Client: The site on the sulfurtransferase TusA from Rhodospirillales mixes exposed hydrophobic side chains with acidic and basic ones. How does a nanobody cover the greasy parts without burying charges that have no partner?

The target sequence is: MSEILLDARGLTCPLPVLKANRMLRGLAPGARLRVIATDRASVADFQAFCRETGHALIAFGEEGGTLSFVIRRRQETDAASHSRP

The starting nanobody is: QLQLVESGGGLVQAGGSLRLSCTASGSVLFMGWFRQGPGKEREFVAYIFVGVGRLYYADSVKGRFTISRDNAKNTLYLQMNSLKSEDTAVYYCAADYERDGDYYEVWGKGTRVTVSS

The two are predicted to dock like this:
């Protein structure tokens, strides 16, 4: 399985993003989290969340009132690995 | 380490008001309040997406509670008006704070609010 699922349907903002943040912390760098949600405010929230945290929002879609986001967990050590012996 | 210190809880009659405060140090992504009533699961109350400035409220508290933040003091406030017995709970301040480029969830110890009829 190339991605882990967070089912956040029926949750109002900010709960989908808060739960996503917690799950991403438990994933390896570069791993993918799919979030499904129904609160449309989640679009702006996940865009801002990924911008602020450095996670990549690599996909977004909507079907039948259900929103879907795919987020790739940031690589924690990119800058640190270049700067360490 | 980031620590959250809550204050402002107490006993109040229904219809009354209380103001909770929570002070944090450091850079935070999200900050807000959850509560846990007797025999119930912890539930979302109000939150700020810091930096973006977006505010969020649970439907059960909209129009009665107001969240705000004093950036100079790094202090979050929850003004609770028109309190009901259903608002009786331990209120927890929570934050997602930055450390080493990642955001970690941290919780305060909680402050008890009791609303008597």
């Amino acid at each position: 399985m190339s991605e882990i699922l967070l089912d956040a349907r029926g949750l109002t903002c900010p709960l989908p993003v808060l739960k996503a943040n917690r799950m991403l912390r438990g994933l390896a760098p570069g791993a993918r989290l799919r979030v499904i949600a129904t609160d449309r405010a989640s679009v702006a929230d996940f865009q801002a969340f990924c911008r602020e945290t450095g996670h990549a929002l690599i996909a977004f879609g909507e079907e039948g009132g259900t929103l879907s986001f795919v987020i790739r967990r940031r690589q924690e050590t990119d800058a640190a690995s270049h700067s360490r012996p | 380490q980031l620590q959250l210190v809550e204050s402002g809880g107490g006993l109040v009659q229904a219809g009354g008001s209380l103001r909770l405060s929570c002070t944090a140090s450091g850079s935070v992504l999200f900050m807000g309040w959850f509560r846990q009533g007797p025999g119930k699961e912890r539930e979302f109350v109000a939150y700020i997406f810091v930096g973006v400035g977006r505010l969020y409220y649970a439907d059960s508290v909209k129009g009665r509670f107001t969240i705000s933040r004093d950036n100079a003091k790094n202090t979050l406030y929850l003004q609770m008006n028109s309190l009901k017995s259903e608002d009786t709970a331990v209120y927890y301040c929570a934050a997602d704070y930055e450390r080493d480029g990642d955001y970690y969830e941290v919780w305060g110890k909680g402050t008890r609010v009791t609303v008597s009829s």

Consultant: Every structure and outcome here is computed, and none comes from measurement. Numbering is sequential along each chain, with no antibody scheme. Mutations are always in the binder, and each step is compared with the baseline, the best design so far.

Client: The first step is Phe49Met + Tyr56Phe. Binder Phe49 rests against target Ala48, Phe49 and Glu52, while Tyr56 covers target Cys13 and Pro14 and hydrogen-bonds to Asp45.

Consultant: The pair is computed to be unfavorable, so the starting design stays. Both new residues keep those neighbors, but Phe56 lacks the hydroxyl for Asp45, and the pose shifts. The lost hydrogen bond may be the cost, though neither mutation is isolated.

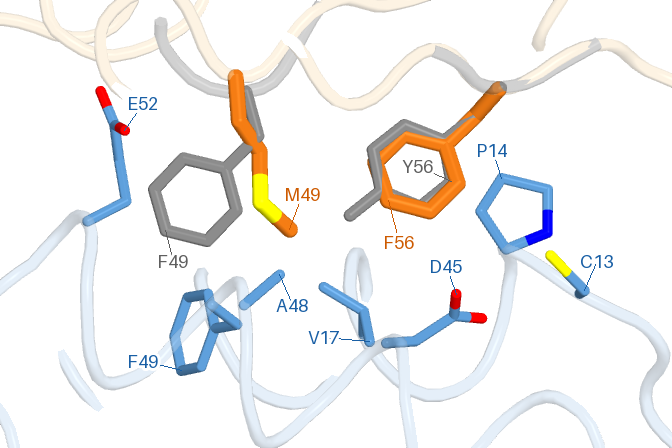
Phe49Met + Tyr56Phe near target Pro14, Asp45 and Phe49, with the old binder laid onto the new pose, old side chains gray, new ones orange and target residues blue. Only one of the repeated predictions is pictured each time, with dashes for its possible hydrogen bonds; the discussion ignores those that don't recur across predictions.

Client: What about Phe49Asn + Arg54Trp + Tyr103Leu? Binder Phe49 lies on that same patch, Arg54 forms a salt bridge with target Asp45, and Tyr103 touches target Thr53.

Consultant: This is expected to hurt badly and is dropped. No reliable pose emerges, so contacts cannot tell us which mutation is responsible.

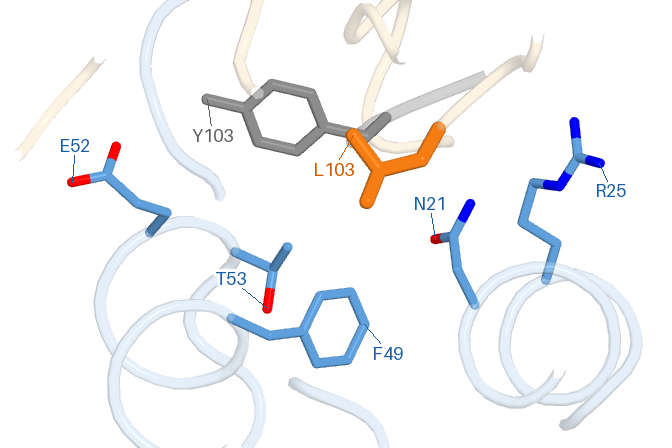
Tyr103Leu beside target Asn21, Arg25 and Thr53.

Client: Next is Leu29Asn + Glu98Phe + Asp100Gly. Leu29 leans on target Phe49 and Glu52, Glu98 has no consistent partner, and Asp100 grazes target Arg74.

Consultant: Together they are predicted to strengthen binding, and they become the baseline. Asn29 hydrogen-bonds to the side chain and backbone of target Glu52, Phe98 lies against target Thr53, His55 and Arg74, and Gly100 stays marginal. The pose shifts, moving binder Phe30 from target Val17 and Leu18 to Phe49, Glu52 and Thr53. The new hydrogen bonds and ring packing may both contribute.

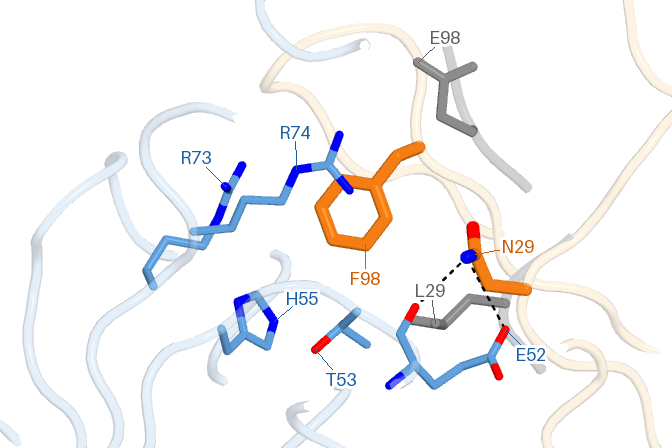
Leu29Asn + Glu98Phe near target Glu52, His55 and Arg74, with the old binder laid onto the new pose.

Client: Then comes Tyr47Thr + Phe49Asn + Val52Trp. Tyr47 touches target Leu18, binder Phe49 now also reaches target Val17, and Val52 meets target Glu52 through packing and a backbone hydrogen bond.

Consultant: The combination is computed to be strongly unfavorable, with no dependable complex, and the baseline holds. Trading rings for small polar groups could strip away packing, or tryptophan could crowd the helix.

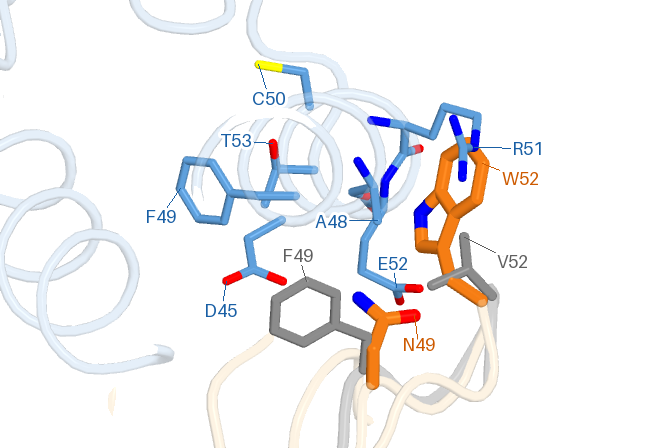
Val52Trp + Phe49Asn near target Ala48, Arg51 and Glu52, with the variant laid onto the earlier pose.

Client: How does Phe98Ile fare alone? The ring sits against target Thr53, His55 and Arg74.

Consultant: It is predicted to weaken binding, so Phe98 stays. Isoleucine reaches only Thr53, although binder Tyr103 picks up His55. A short, branched side chain probably cannot span the surface that the ring covers.

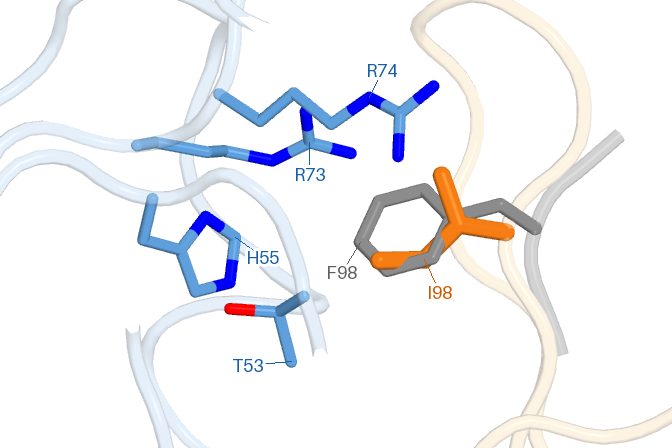
Phe98Ile beside target Thr53, His55 and Arg74.

Client: Consider Phe49Met + Tyr103Trp. Binder Phe49 contacts target Val17, Ala48, Phe49 and Glu52. Tyr103 now rests on target Asn21 and Arg25, hydrogen-bonding to the former.

Consultant: This pair is expected to help, and both are carried forward. Met49 keeps the patch except Val17, Trp103 spans target Arg25, Thr53 and His55, and binder Asp102 gains a salt bridge to target Arg73. Phe98 gives up Thr53. The broader indole may fit this surface better, but its share cannot be separated from methionine's.

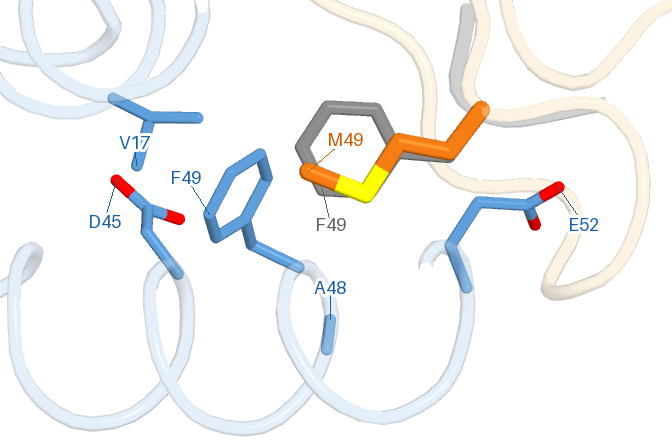
Phe49Met among target Val17, Ala48, Phe49 and Glu52.

Client: And Met49Tyr + Arg54His + Trp103Lys? Met49 and Trp103 have the contacts you just described, while Arg54 pairs with target Asp45 and touches Ala48.

Consultant: Binding is predicted to weaken greatly, and the set is discarded. There is no trustworthy pose to inspect. One possibility is that lysine gives up the indole's packing while bringing positive charge near target Arg25.

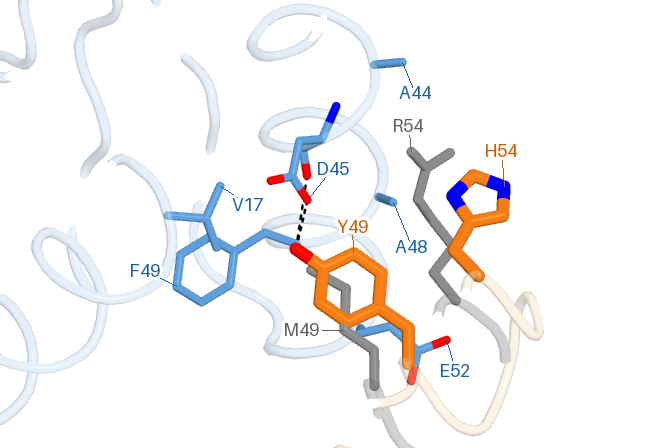
Met49Tyr + Arg54His near target Asp45, Ala48 and Phe49.

Client: Asp102Asn changes the residue that forms a salt bridge with target Arg73. What follows?

Consultant: The effect is computed to be about neutral, and the baseline keeps Asp102. Asparagine only brushes Arg73, which suggests that the bridge adds little, perhaps because water competes for both charges.

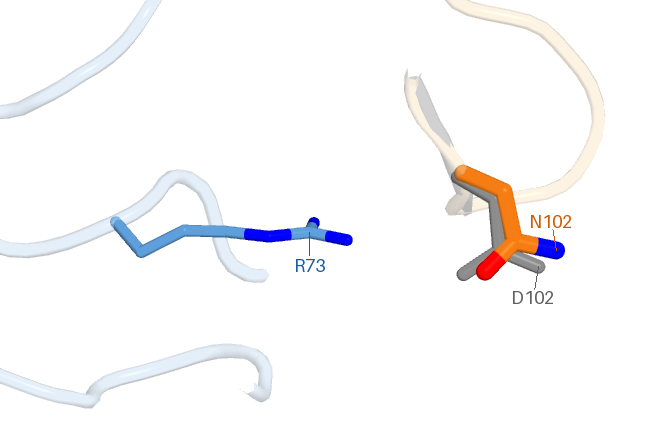
Asp102Asn beside target Arg73.

Client: What about Asn29Ile? Asn29 lies against target Glu52, hydrogen-bonding to its side chain and backbone.

Consultant: That is expected to hurt a great deal, so Asn29 remains. Isoleucine still touches Glu52, but its side chain cannot form hydrogen bonds. The amide's polar pairing seems to matter more than simply filling the space.

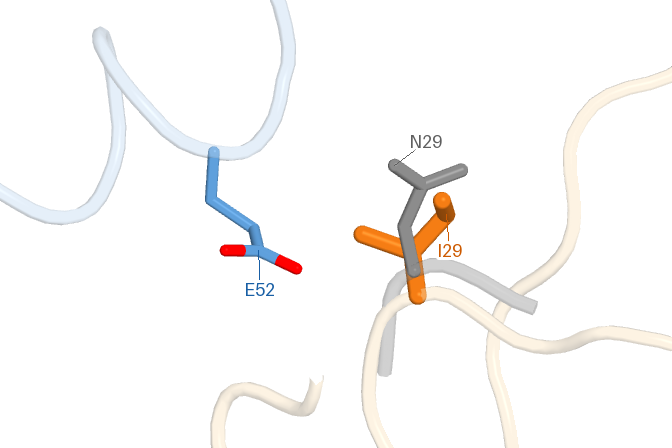
Asn29Ile beside target Glu52.

Client: Now take Met49Leu + Arg54Asn + Phe98Tyr. Met49 contacts target Ala48, Phe49 and Glu52, Arg54 bridges to target Asp45, and Phe98 rests on target Arg74.

Consultant: Predicted binding is essentially unchanged, and the baseline stays. Leu49 keeps Ala48 and Glu52, and Tyr98 keeps Arg74. Asn54 merely skims Ala48, and Asp45 loses both the salt bridge and its hydrogen bond from binder Tyr56. Those links appear dispensable in this combination, though gains and losses could be cancelling.

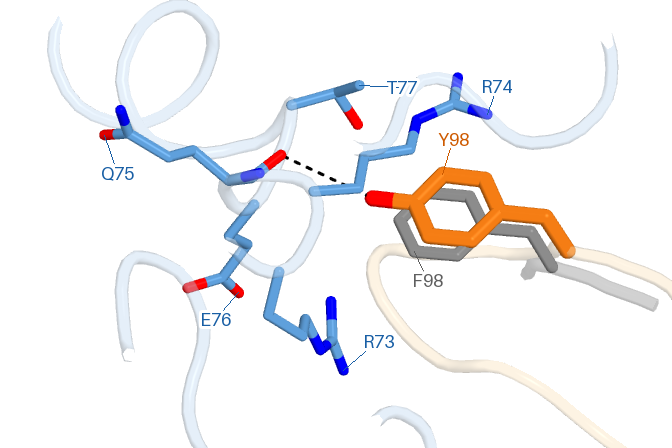
Phe98Tyr near target Arg73, Arg74 and Glu76.

Client: How about Phe98Asn + Asp102Glu? The old residues meet target Arg74 and Arg73, respectively.

Consultant: This step is computed to be unfavorable and is not kept. Glu102 preserves the salt bridge, whereas Asn98 finds no lasting contact. Losing the ring is the likelier cause.

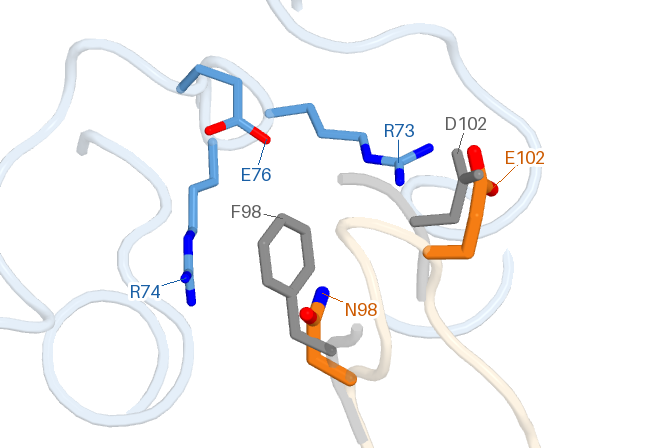
Phe98Asn + Asp102Glu near target Arg73, Arg74 and Glu76.

Client: Next is Phe30Ile, where the ring lies against target Phe49, Glu52 and Thr53.

Consultant: Isoleucine is predicted to strengthen binding and joins the baseline. It touches only target Phe49, so the contacts do not explain the gain. A smaller residue might let its neighbors settle more comfortably.

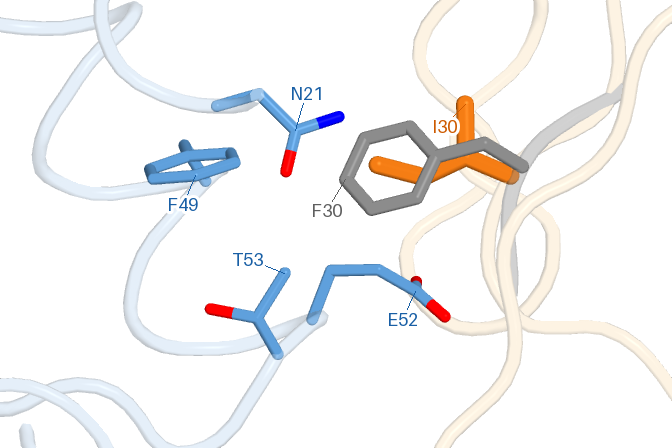
Phe30Ile among target Asn21, Phe49, Glu52 and Thr53.

Client: What does Phe98Leu do, with the ring still resting on target Arg74?

Consultant: It is expected to hurt, and Phe98 is retained. Leucine also reaches Arg74, but binder Asn29 loses its hydrogen bond to the target Glu52 backbone, binder Gly101 its bond to target Arg73, and binder Asp96 its packing against target Arg25. The ring may help position the surrounding interface.

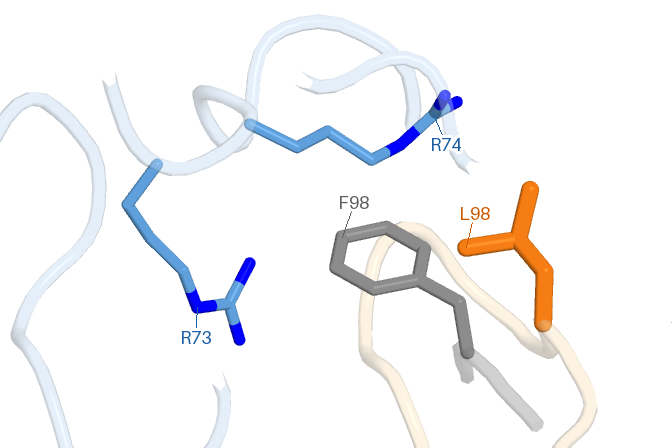
Phe98Leu beside target Arg73 and Arg74.

Client: Then there is Tyr56Leu + Asp96Thr + Phe98Val. Tyr56 contacts target Cys13, Pro14 and Asp45, Asp96 engages target Asn21 and Arg25, and Phe98 meets target Arg74.

Consultant: These are computed to be highly unfavorable and are set aside. The binder has no convincing placement, possibly because separate parts of the interface are disturbed at once.

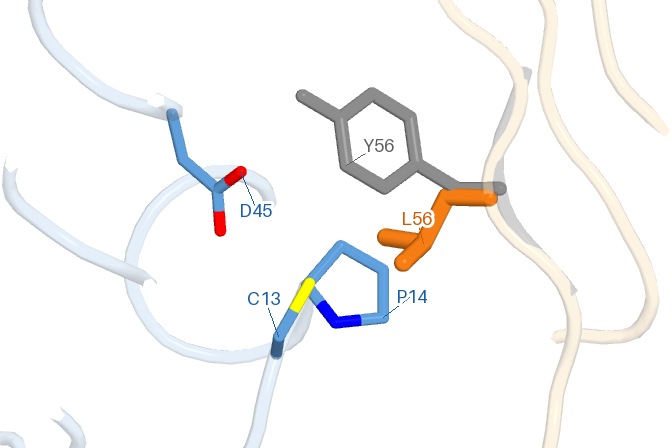
Tyr56Leu near target Cys13, Pro14 and Asp45, with the variant laid onto the earlier pose.

Client: And Val50Asp + Arg54Thr + Asp96Glu? Val50 grazes target Glu52, Arg54 contacts target Asp45 and Ala48, and Asp96 pairs with target Asn21 and Arg25.

Consultant: Predicted binding weakens sharply, leaving the pose uncertain and the baseline unchanged. Asp50 might repel Glu52, or the longer Glu96 might overshoot its partners, but this step cannot distinguish the causes.

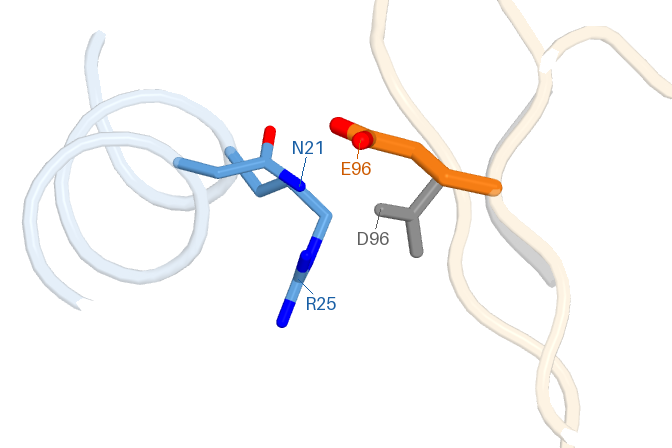
Asp96Glu near target Asn21 and Arg25, with the variant laid onto the earlier pose.

Client: What of Met49Arg + Phe98Lys + Trp103Tyr? Met49 sits on the patch around target Phe49, Phe98 on target Arg74, and Trp103 across target Arg25, Thr53 and His55.

Consultant: They are expected to hurt severely, and none is adopted. No credible pose remains. Adding positive charges near an arginine-rich surface while reducing hydrophobic packing is a plausible reason.

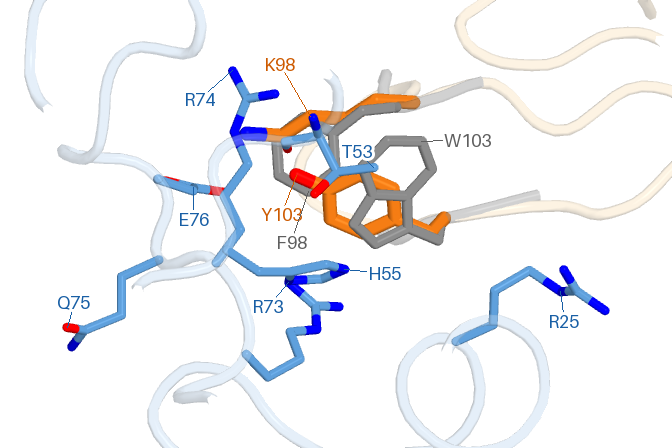
Trp103Tyr + Phe98Lys near target Arg25, His55 and Arg74, with the variant laid onto the earlier pose.

Client: Take Asp96Ala by itself. The aspartate hydrogen-bonds to target Asn21 and forms a salt bridge with Arg25.

Consultant: This is computed to be very unfavorable, with no well-defined complex, so Asp96 stays. Alanine can make neither interaction, which suggests that the carboxylate is an anchor.

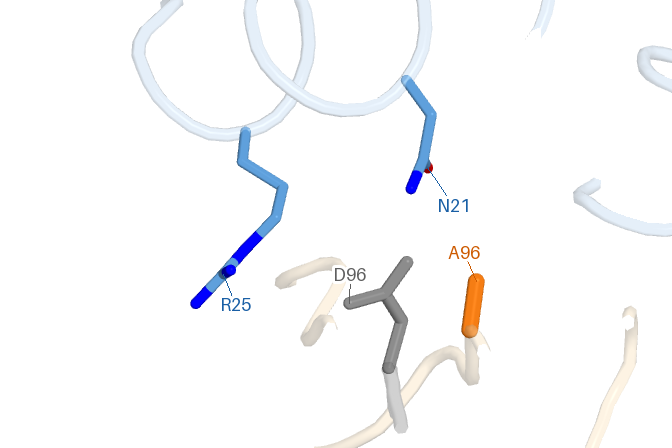
Asp96Ala beside target Asn21 and Arg25.

Client: And Met49Arg alone? Methionine lies against target Ala48, Phe49 and Glu52.

Consultant: Arginine is predicted to weaken binding drastically and is rejected. The pose cannot be assigned reliably. Although Glu52 offers an opposite charge, the position probably needs nonpolar packing, and burying a charged group there would be costly.

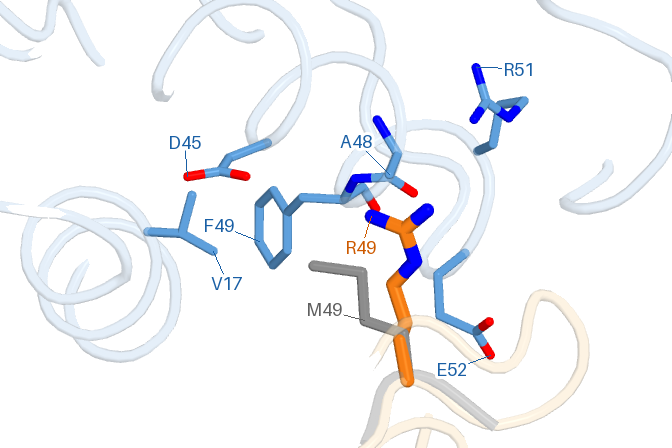
Met49Arg near target Ala48, Phe49 and Glu52, with the variant laid onto the earlier pose.

Client: Which design comes out best overall?

Consultant: It carries Leu29Asn + Phe30Ile + Phe49Met + Glu98Phe + Asp100Gly + Tyr103Trp. It is predicted to bind far better than the start, with a confidently modelled interface.

Its sequence is: QLQLVESGGGLVQAGGSLRLSCTASGSVNIMGWFRQGPGKEREFVAYIMVGVGRLYYADSVKGRFTISRDNAKNTLYLQMNSLKSEDTAVYYCAADYFRGGDWYEVWGKGTRVTVSS

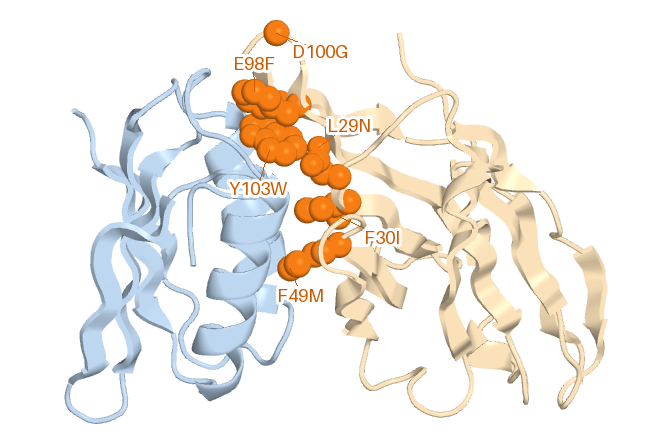
The whole final complex, with the target pale blue, the binder pale orange and side chains that differ from the start as orange spheres.

Client: So what does this target want from a binder?

Consultant: The predictions favor well-placed polar groups amid hydrophobic packing. Single mutations give the clearest support to Asn29 for target Glu52, Asp96 for target Asn21 and Arg25, an aromatic ring at binder position 98 against target Arg74, and isoleucine over phenylalanine at binder position 30. Binder position 49 favors a nonpolar side chain such as methionine. Trp103 across target Arg25, Thr53 and His55, and Tyr56 over target Cys13 and Pro14, are supported only by combined mutations.

Salt bridges are not equally valuable: the one from Asp102 can go with little predicted cost, as can the one from Arg54 in one combination. The predictions favor avoiding a hydrophobic replacement for Asn29, removal of the Asp96 carboxylate, an aliphatic residue in place of Phe98, and arginine at binder position 49.